# Side-chain choices in a minibinder for a bacterial zinc ribbon protein

The surface that this binder covers joins a loop near the target's N-terminus to a group of helices, where phenylalanines and leucines lie among polar and charged side chains. The target is a bacterial putative zinc ribbon domain-containing protein, and the binder is a helical miniprotein of 92 residues. All structures and outcomes here reflect how a predictive model sees the interface, and none is a laboratory measurement.

Target sequence: MHNNTCLACGMPLNDKSDFGMKNEQGSFCKHCITPDQKVKSCEEIFNGGVQFFMTAIPGTEKNFAERIVRKNMNNLPYWKKNKSLCLKGAIATDKEFQEILSKLG

Starting binder sequence: NSRVAREVLKEAERLAKKAKNKAVQRVLAFLIREIRKYPQYMEGVEEDVRQALRLVRLIEAEKDPIDKAGLAWLLNSIKKQIERQLAELKAQ

Predicted complex (target, then binder):
């Protein structure tokens, strides 16, 4: 297994300082791990992603940001195995993802 | 070779010469390989490839490590979208 991507949020892991935990399933970034070395709840990781989009792209509707984060998280190995109600709901299309990215910067 | 493929390859190669972030380096290497091997499919994924290259520029310019990490997260997400789209085109 390639250990350069966080299983829970998809964050690239560039340096040792990015790593929060490794286990037999793979790697997790420091932002997805609690101080006692457990994966944060789905809700915590989901809400962090939503807040990132709303902060990085002011004016982004919360519902839209939620659909983008669901698109990203539902495809991650950790959440495919550990299904969570927090990821149930509408998922952004490829075009919606293109739209939000075009507004960055 | 298509005009899109030539344009995005030139830009990807230019960015790869300067890239310092490891996640950026990996995505640029992926893009360069796919563009060179499958130039005929680049029109079908043009928007996503150009957005990935724009994200590379944003990541390399970003000084805040938290914001940089968020942008790198998005770069990985669009790489996966490109991979899926290319797989669909290759299967047709």
């Amino acid at each position: 297994m390639h250990n350069n991507t966080c299983l829970a949020c998809g964050m690239p892991l560039n340096d040792k300082s990015d790593f929060g935990m490794k286990n037999e399933q793979g790697s997790f970034c420091k932002h997805c791990i609690t101080p006692d070395q457990k994966v944060k709840s789905c809700e915590e990781i989901f809400n962090g992603g939503v807040q990132f989009f709303m902060t990085a792209i002011p004016g982004t509707e919360k519902n839209f940001a939620e659909r983008i984060v669901r698109k990203n998280m539902n495809n991650l190995p950790y959440w495919k195995k550990n299904k969570s109600l927090c990821l149930k709901g509408a998922i952004a299309t490829d075009k919606e993802f293109q739209e939000i990215l075009s507004k960055l910067g | 070779n298509s005009r899109v493929a030539r344009e995005v390859l030139k830009e990807a190669e230019r960015l790869a010469k300067k890239a310092k972030n490891k996640a950026v380096q990996r995505v640029l290497a992926f893009l360069i390989r796919e563009i060179r091997k499958y130039p005929q499919y680049m029109e079908g994924v043009e928007e996503d490839v150009r957005q990935a290259l724009r994200l590379v520029r944003l990541i390399e310019a970003e000084k805040d490590p938290i914001d940089k990490a968020g942008l790198a997260w998005l770069l990985n997400s669009i790489k996966k979208q490109i991979e899926r789209q290319l797989a669909e085109l290759k299967a047709q």

Each step mutates the current lead, initially the starting binder, and is compared with it.

## 1. Q81K/Q85L

On binder helix 4, Gln81 hydrogen-bonds to target Lys71 and rests against target Asp94, to which binder Gln85 forms a hydrogen bond. The variant comes out behind in the prediction and has no reliable placement. A lysine may be repelled by target Lys71, and leucine cannot replace the bond to Asp94.

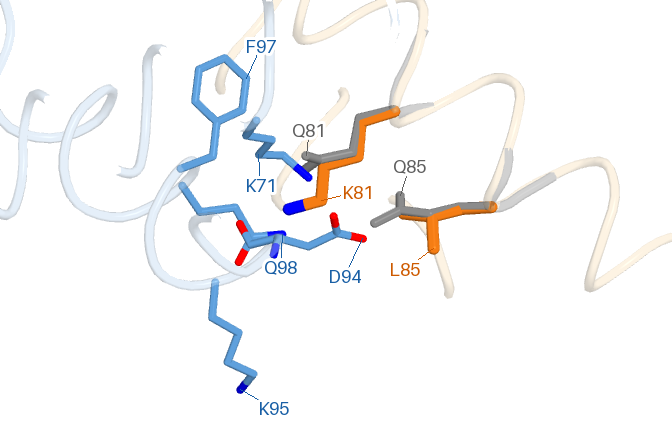
Q81K/Q85L overlaid on the lead's pose near target Lys71 and Asp94, with old side chains gray, new ones orange and target residues blue. Throughout, dashed lines are the polar contacts of just the one model drawn; the text goes by what most predictions agree on, which may be fewer bonds.

## 2. G70A/Q81M

Gly70, also on binder helix 4, grazes target Phe52, while Gln81 bonds to target Lys71. This pair scores below the current lead, and its binding mode is uncertain. Losing the glutamine's amide could be responsible, as could adding a methyl group near Phe52.

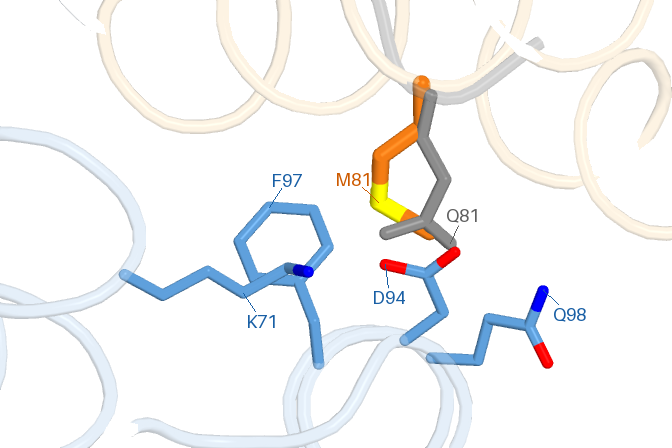
Q81M beside target Lys71, Asp94, Phe97 and Gln98.

## 3. R54D/Q81L

From binder helix 3, Arg54 hydrogen-bonds to the backbone of target Leu101 and Leu104; Gln81 meets target Lys71 and Asp94. Replacing both is computed to be unfavorable. No dependable complex emerges, perhaps because aspartate cannot donate hydrogen bonds to backbone carbonyls and leucine offers Lys71 no polar partner.

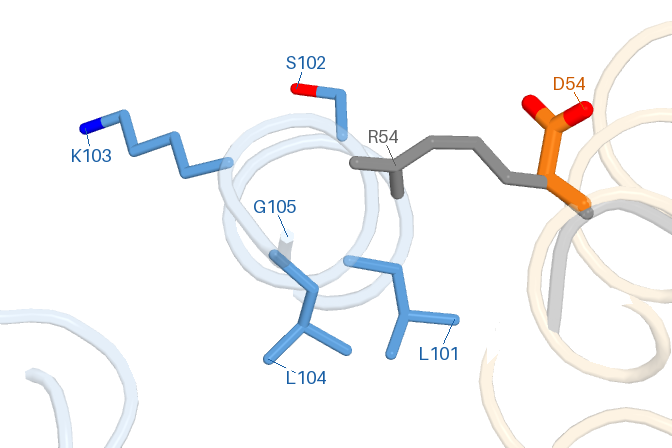
R54D overlaid on the lead's pose near target Leu101 and Leu104.

## 4. L55H/Q85F

Leu55 on binder helix 3 lies against target Leu101, and Gln85 bonds to target Asp94. The prediction puts the variant behind, without settling where it sits. A nonpolar contact and a hydrogen bond are disturbed together, so either might matter.

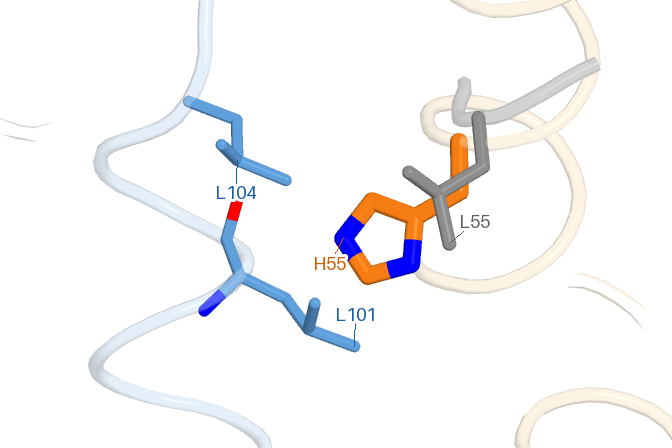
L55H overlaid on the lead's pose beside target Leu101 and Leu104.

## 5. Q51S/W73N

Gln51 on binder helix 3 brushes target Gln98, Leu101 and Ser102. Trp73 on helix 4 bonds to the backbone of target Cys9 and covers Gly10, Met11, Phe53 and Asn72. The variant scores below the current lead and cannot be positioned with confidence. Asparagine is probably too small to span the target's loop and helices, although the serine may contribute.

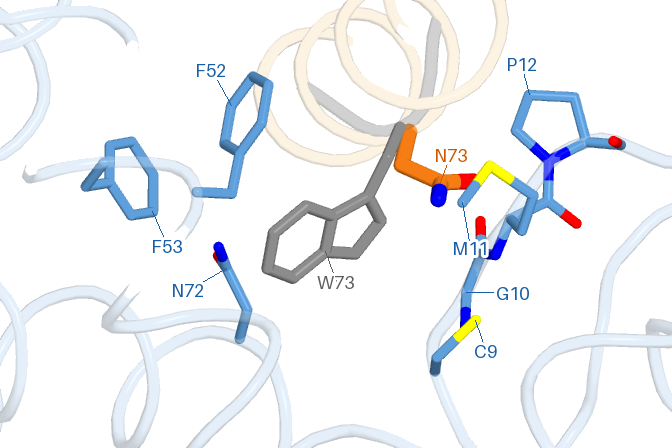
W73N overlaid on the lead's pose among target Cys9, Met11, Phe53 and Asn72.

## 6. E47R/L55H

Along binder helix 3, Glu47 contacts target Gln98 and Leu55 contacts target Leu101. The computed effect is unfavorable, and the geometry is unresolved. Both variants carrying His55 fall behind, suggesting that Leu101 prefers an aliphatic neighbor, but neither isolates the mutation.

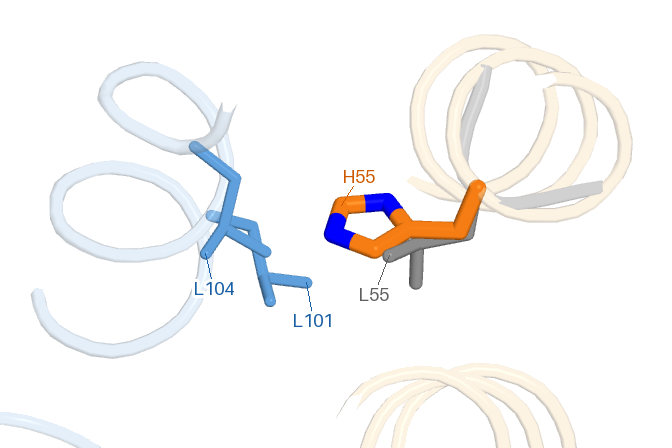
L55H superimposed on the lead's pose, with target Leu101 and Leu104.

## 7. I78A/Q81M

Ile78 on binder helix 4 sits against target Phe97 and Leu101, a turn from Gln81 and its bond to target Lys71. This combination comes out behind, with no trustworthy arrangement of the chains. Alanine may leave a hydrophobic gap, though Q81M also belongs to the unfavorable pair in step 2.

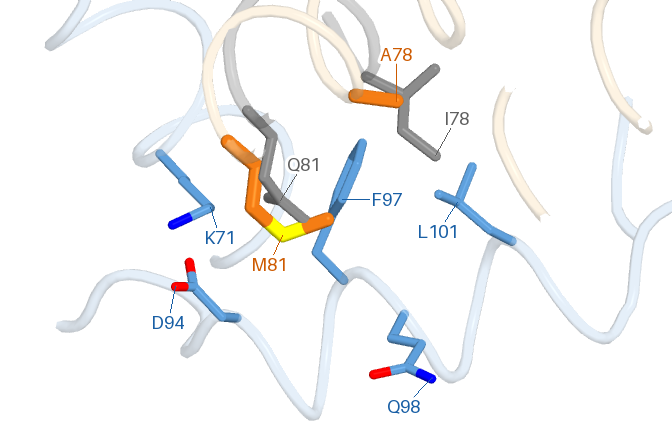
I78A/Q81M facing target Lys71, Asp94, Phe97 and Leu101.

## 8. K22E/A23G

On binder helix 2, Lys22 leans on target Asn14, while Ala23 touches target Pro12 and bonds to Asn14 through its backbone. The variant scores below the current lead, still the starting binder, and its placement is doubtful. Glycine may loosen the helix, and glutamate may suit the nearby target Asp15 poorly.

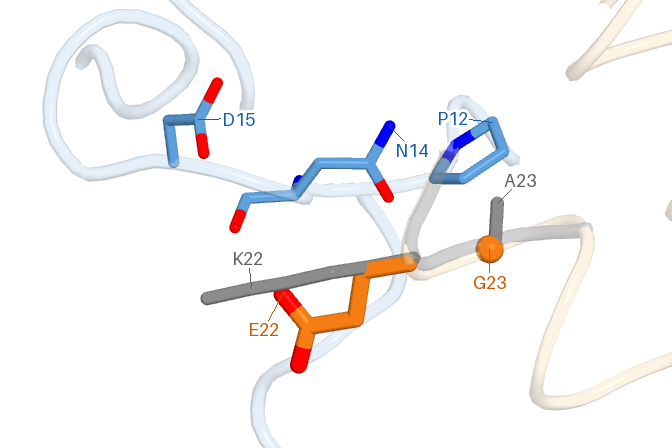
K22E/A23G overlaid on the lead's pose near target Pro12, Asn14 and Asp15.

## 9. A69K/I78L

Ala69 on binder helix 4 scarcely reaches target Met11, and Ile78 contacts target Phe97 and Leu101. The variant comes out far ahead in the prediction and becomes the current lead.

Binder Lys69 forms a salt bridge with target Asp18, Leu78 keeps both hydrophobic partners, and Lys22 gains a bond to the backbone of target Asn14. The new charge pair is a plausible cause, but leucine's different branching may also improve the fit or steady the helix.

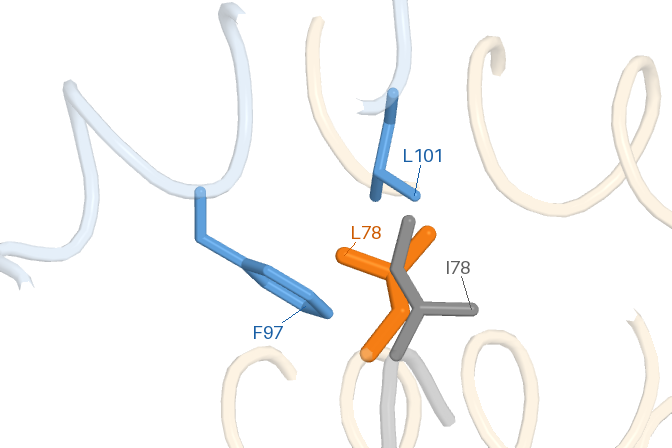
I78L against target Phe97 and Leu101.

## 10. D67Y/S77M

On binder helix 4, Asp67 skims target Thr55 and Ala56, and Ser77 hydrogen-bonds to target Asn72. The change is computed to be favorable, and both mutations are carried forward.

Tyr67 rests on target Ala56, while Met77 reaches target Ile68, Asn72 and Phe97. Binder Trp73 exchanges contact with target Asn72 for Gly49, Asn76 bonds to the backbone of target Gly10, and Asp48 loses its hold on target Gln98. Burying more nonpolar surface probably outweighs the lost hydrogen bonds.

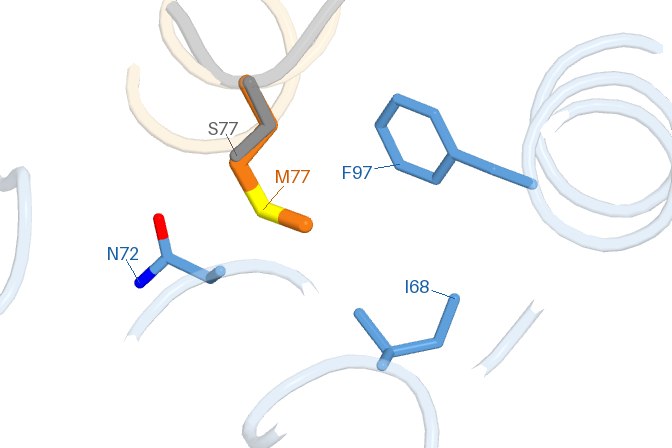
S77M among target Ile68, Asn72 and Phe97.

## 11. R26L/K80N

Arg26 on binder helix 2 bonds to target Asn14 and the backbone of Asn4; Lys80 on helix 4 touches target Leu76. The variant scores about level with the current lead, which stays. Leu26 contacts target Asn4 without either bond, and Asn80 only grazes target Asn75. Binder Asp48 regains its bond to target Gln98, possibly offsetting the losses.

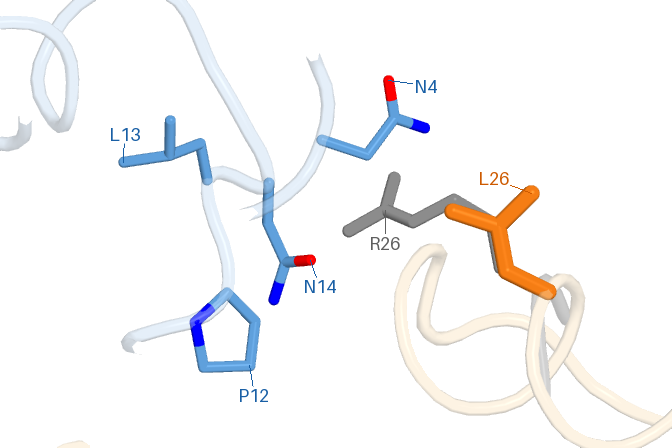
R26L near target Asn4 and Asn14.

## 12. R26L/W73Y

Binder Arg26 bonds to target Asn4 and Asn14, while Trp73 bonds to target Cys9 and covers Met11, Gly49, Phe52 and Phe53. The prediction is essentially unchanged, and neither mutation is kept.

Leu26 touches target His2 and Asn4. Tyr73 retains target Met11 and both phenylalanines and hydrogen-bonds to Asn72, although further binder contacts with target Pro12 and Asn14 disappear. Another aromatic ring apparently does much of tryptophan's work.

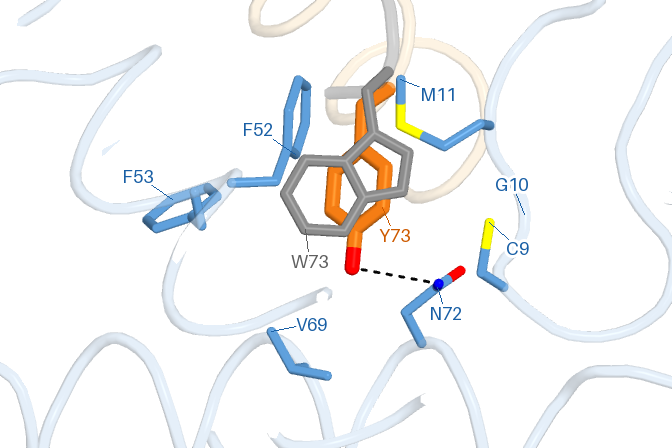
W73Y among target Cys9, Met11, Phe52, Phe53 and Asn72.

## 13. D48N/M77W

Asp48 on binder helix 3 has only marginal contact with target Gln98, and Met77 nestles among target Ile68, Asn72 and Phe97. This variant comes out far behind.

Asn48 bonds to target Gln98, and Trp77 keeps methionine's partners while adding target Lys71. However, binder Gln81, Asn21 and Arg26 lose bonds to target Lys71, Asn14 and Asn4, respectively. The rigid indole may be too bulky for a site that accommodates flexible methionine, though its effect is not isolated.

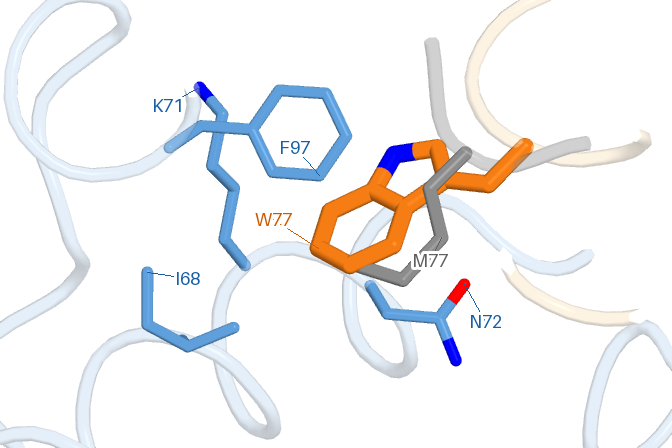
M77W beside target Ile68, Lys71, Asn72 and Phe97.

## 14. Q51K/L71N

Binder Gln51 now lies against target Gln98 and Leu101 and bonds to Ser102; Leu71 on helix 4 lightly touches target Ile57 and Leu104. The pair is computed to be strongly unfavorable.

Lys51 hardly reaches target Ser102, Asn71 finds no steady partner, and the binder shifts, losing bonds to target Asn4 and Asn14. One or both original residues may help set the binder's orientation.

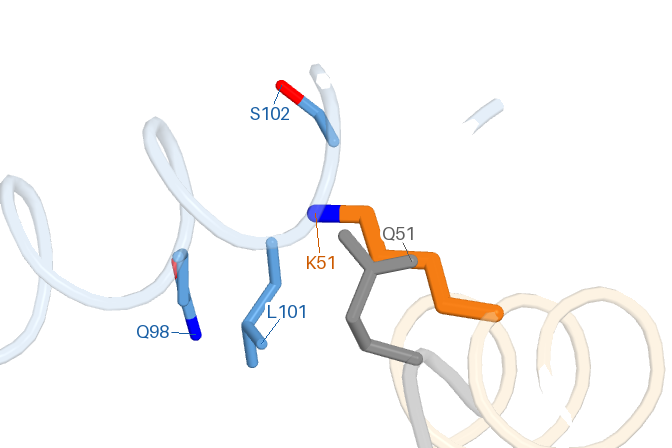
Q51K opposite target Gln98, Leu101 and Ser102.

## 15. A72V/L74F

On binder helix 4, Ala72 brushes target Pro12, and Leu74 fits among target Phe53, Ile57, Phe97 and Leu101. The variant scores far below the current lead and yields no well-defined complex. Both side chains grow, so crowding is a reasonable inference, especially in the enclosed site of Leu74.

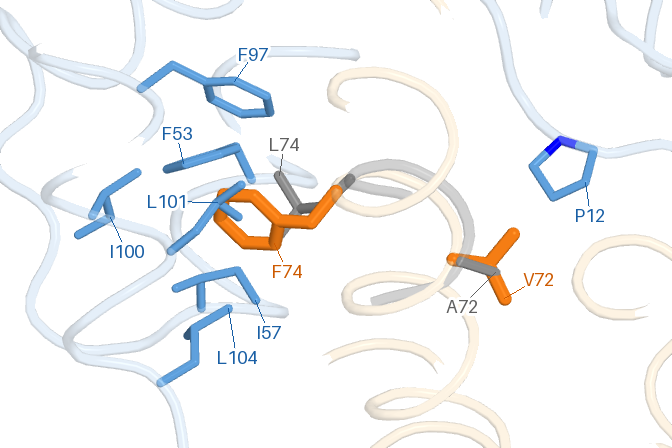
A72V/L74F overlaid on the lead's pose near target Pro12, Phe53, Ile57, Phe97 and Leu101.

## 16. L71W/W73F

Binder Leu71 sits at the edge of target Ile57 and Leu104, and Trp73 links target Cys9 and Met11 to the Phe53 region. The prediction is roughly a tie, so the current lead stands.

Trp71 bonds to the backbone of target Ala56 and contacts Leu104. Phe73 packs broadly against the target's loop, Phe52, Phe53 and Asn72, but cannot bond to Cys9. That bond may be dispensable, or Trp71 may compensate.

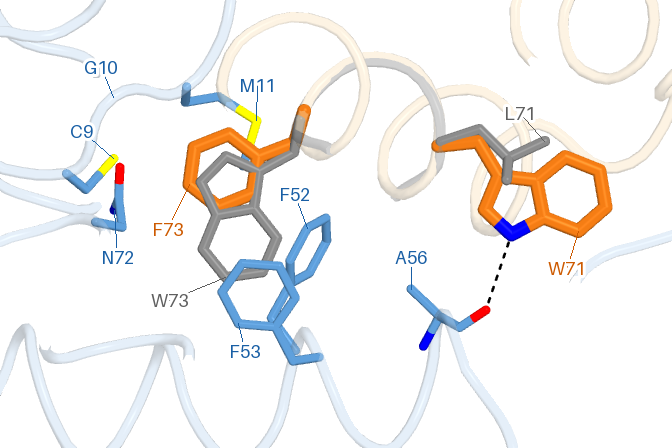
L71W/W73F with target Cys9, Met11, Phe52, Phe53 and Ala56.

## 17. D48A/N76Q

Binder Asp48 just reaches target Gln98, and Asn76 on helix 4 bonds to the backbone of target Gly10. The variant scores above the current lead and replaces it.

Ala48 remains peripheral, while Gln76 trades the bond for packing against target Thr5. Binder Gln51 gains bonds to the side chain and backbone of target Gln98, and Ile66 meets target Ala56, although some contacts elsewhere lapse. Removing the aspartate may free Gln98 to pair with Gln51, but the contacts do not clearly explain the gain.

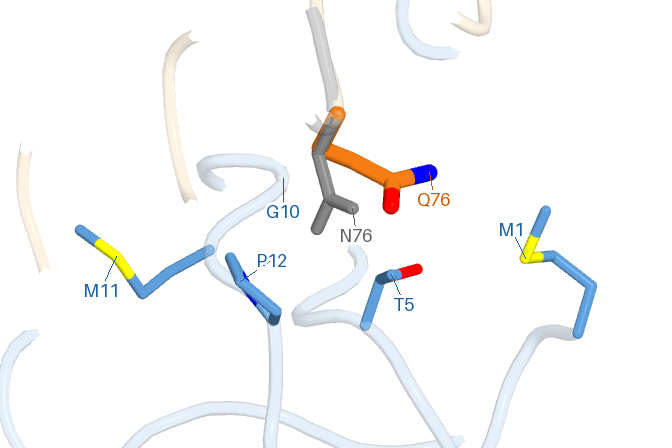
N76Q near target Thr5, Gly10 and Pro12.

## 18. L74P/L78S

Binder Leu74 and Leu78 share target Phe97 and Leu101, with Leu74 also reaching target Phe53 and Ile57. The prediction places this variant far behind and leaves its position unresolved. Proline probably distorts helix 4, while serine puts a small polar group against a hydrophobic patch.

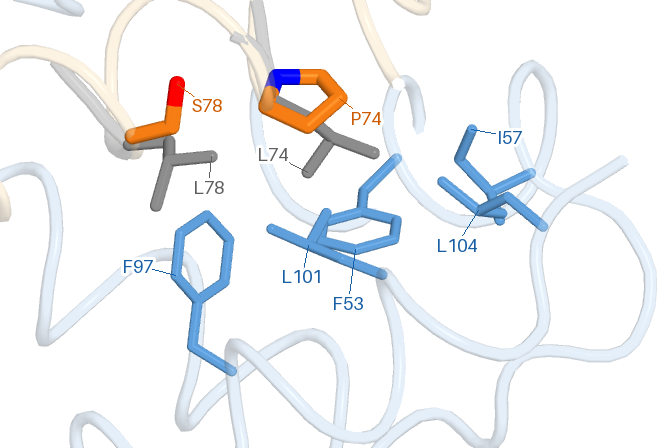
L74P/L78S overlaid on the lead's pose against target Phe53, Ile57, Phe97 and Leu101.

## What the target asks of a binder

The best design is that of step 17, which carries D48A/D67Y/A69K/N76Q/S77M/I78L. It scores far above the starting binder and has a confidently predicted interface.

Final binder sequence: NSRVAREVLKEAERLAKKAKNKAVQRVLAFLIREIRKYPQYMEGVEEAVRQALRLVRLIEAEKDPIYKKGLAWLLQMLKKQIERQLAELKAQ

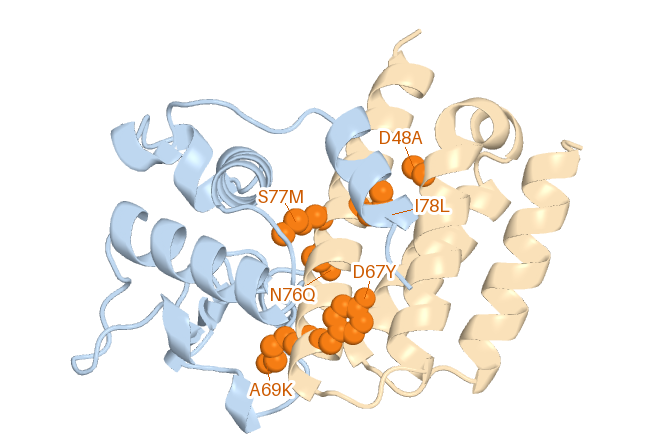
The final complex, with the target pale blue, the binder pale orange and side chains that differ from the start as orange spheres.

The predictions favor a hydrophobic face on binder helix 4: leucines at 74 and 78 against target Phe97 and Leu101, a flexible methionine at 77 beside target Ile68, and an aromatic ring at 73 over target Met11 and Phe53. Around this core, the favored design places Lys69 opposite target Asp18, Tyr67 on target Ile57 and Gln76 on target Thr5.

Polar contacts frame that face. Binder Gln51 and Gln81 bond to target Gln98, Arg54 to the target's C-terminal backbone, and Asn21, Ala23 and Arg26 to target Asn14, although Arg26 appears replaceable. A small alanine suffices at binder position 48.

The predictions disfavor variants with small side chains at binder positions 73 or 78, bulky rings at 74 or 77, histidine at 55 or proline at 74, and those replacing Gln51, Arg54, Gln81, Gln85 or the Lys22–Ala23 pair. Because every step changes two residues, these preferences are inferred from combinations.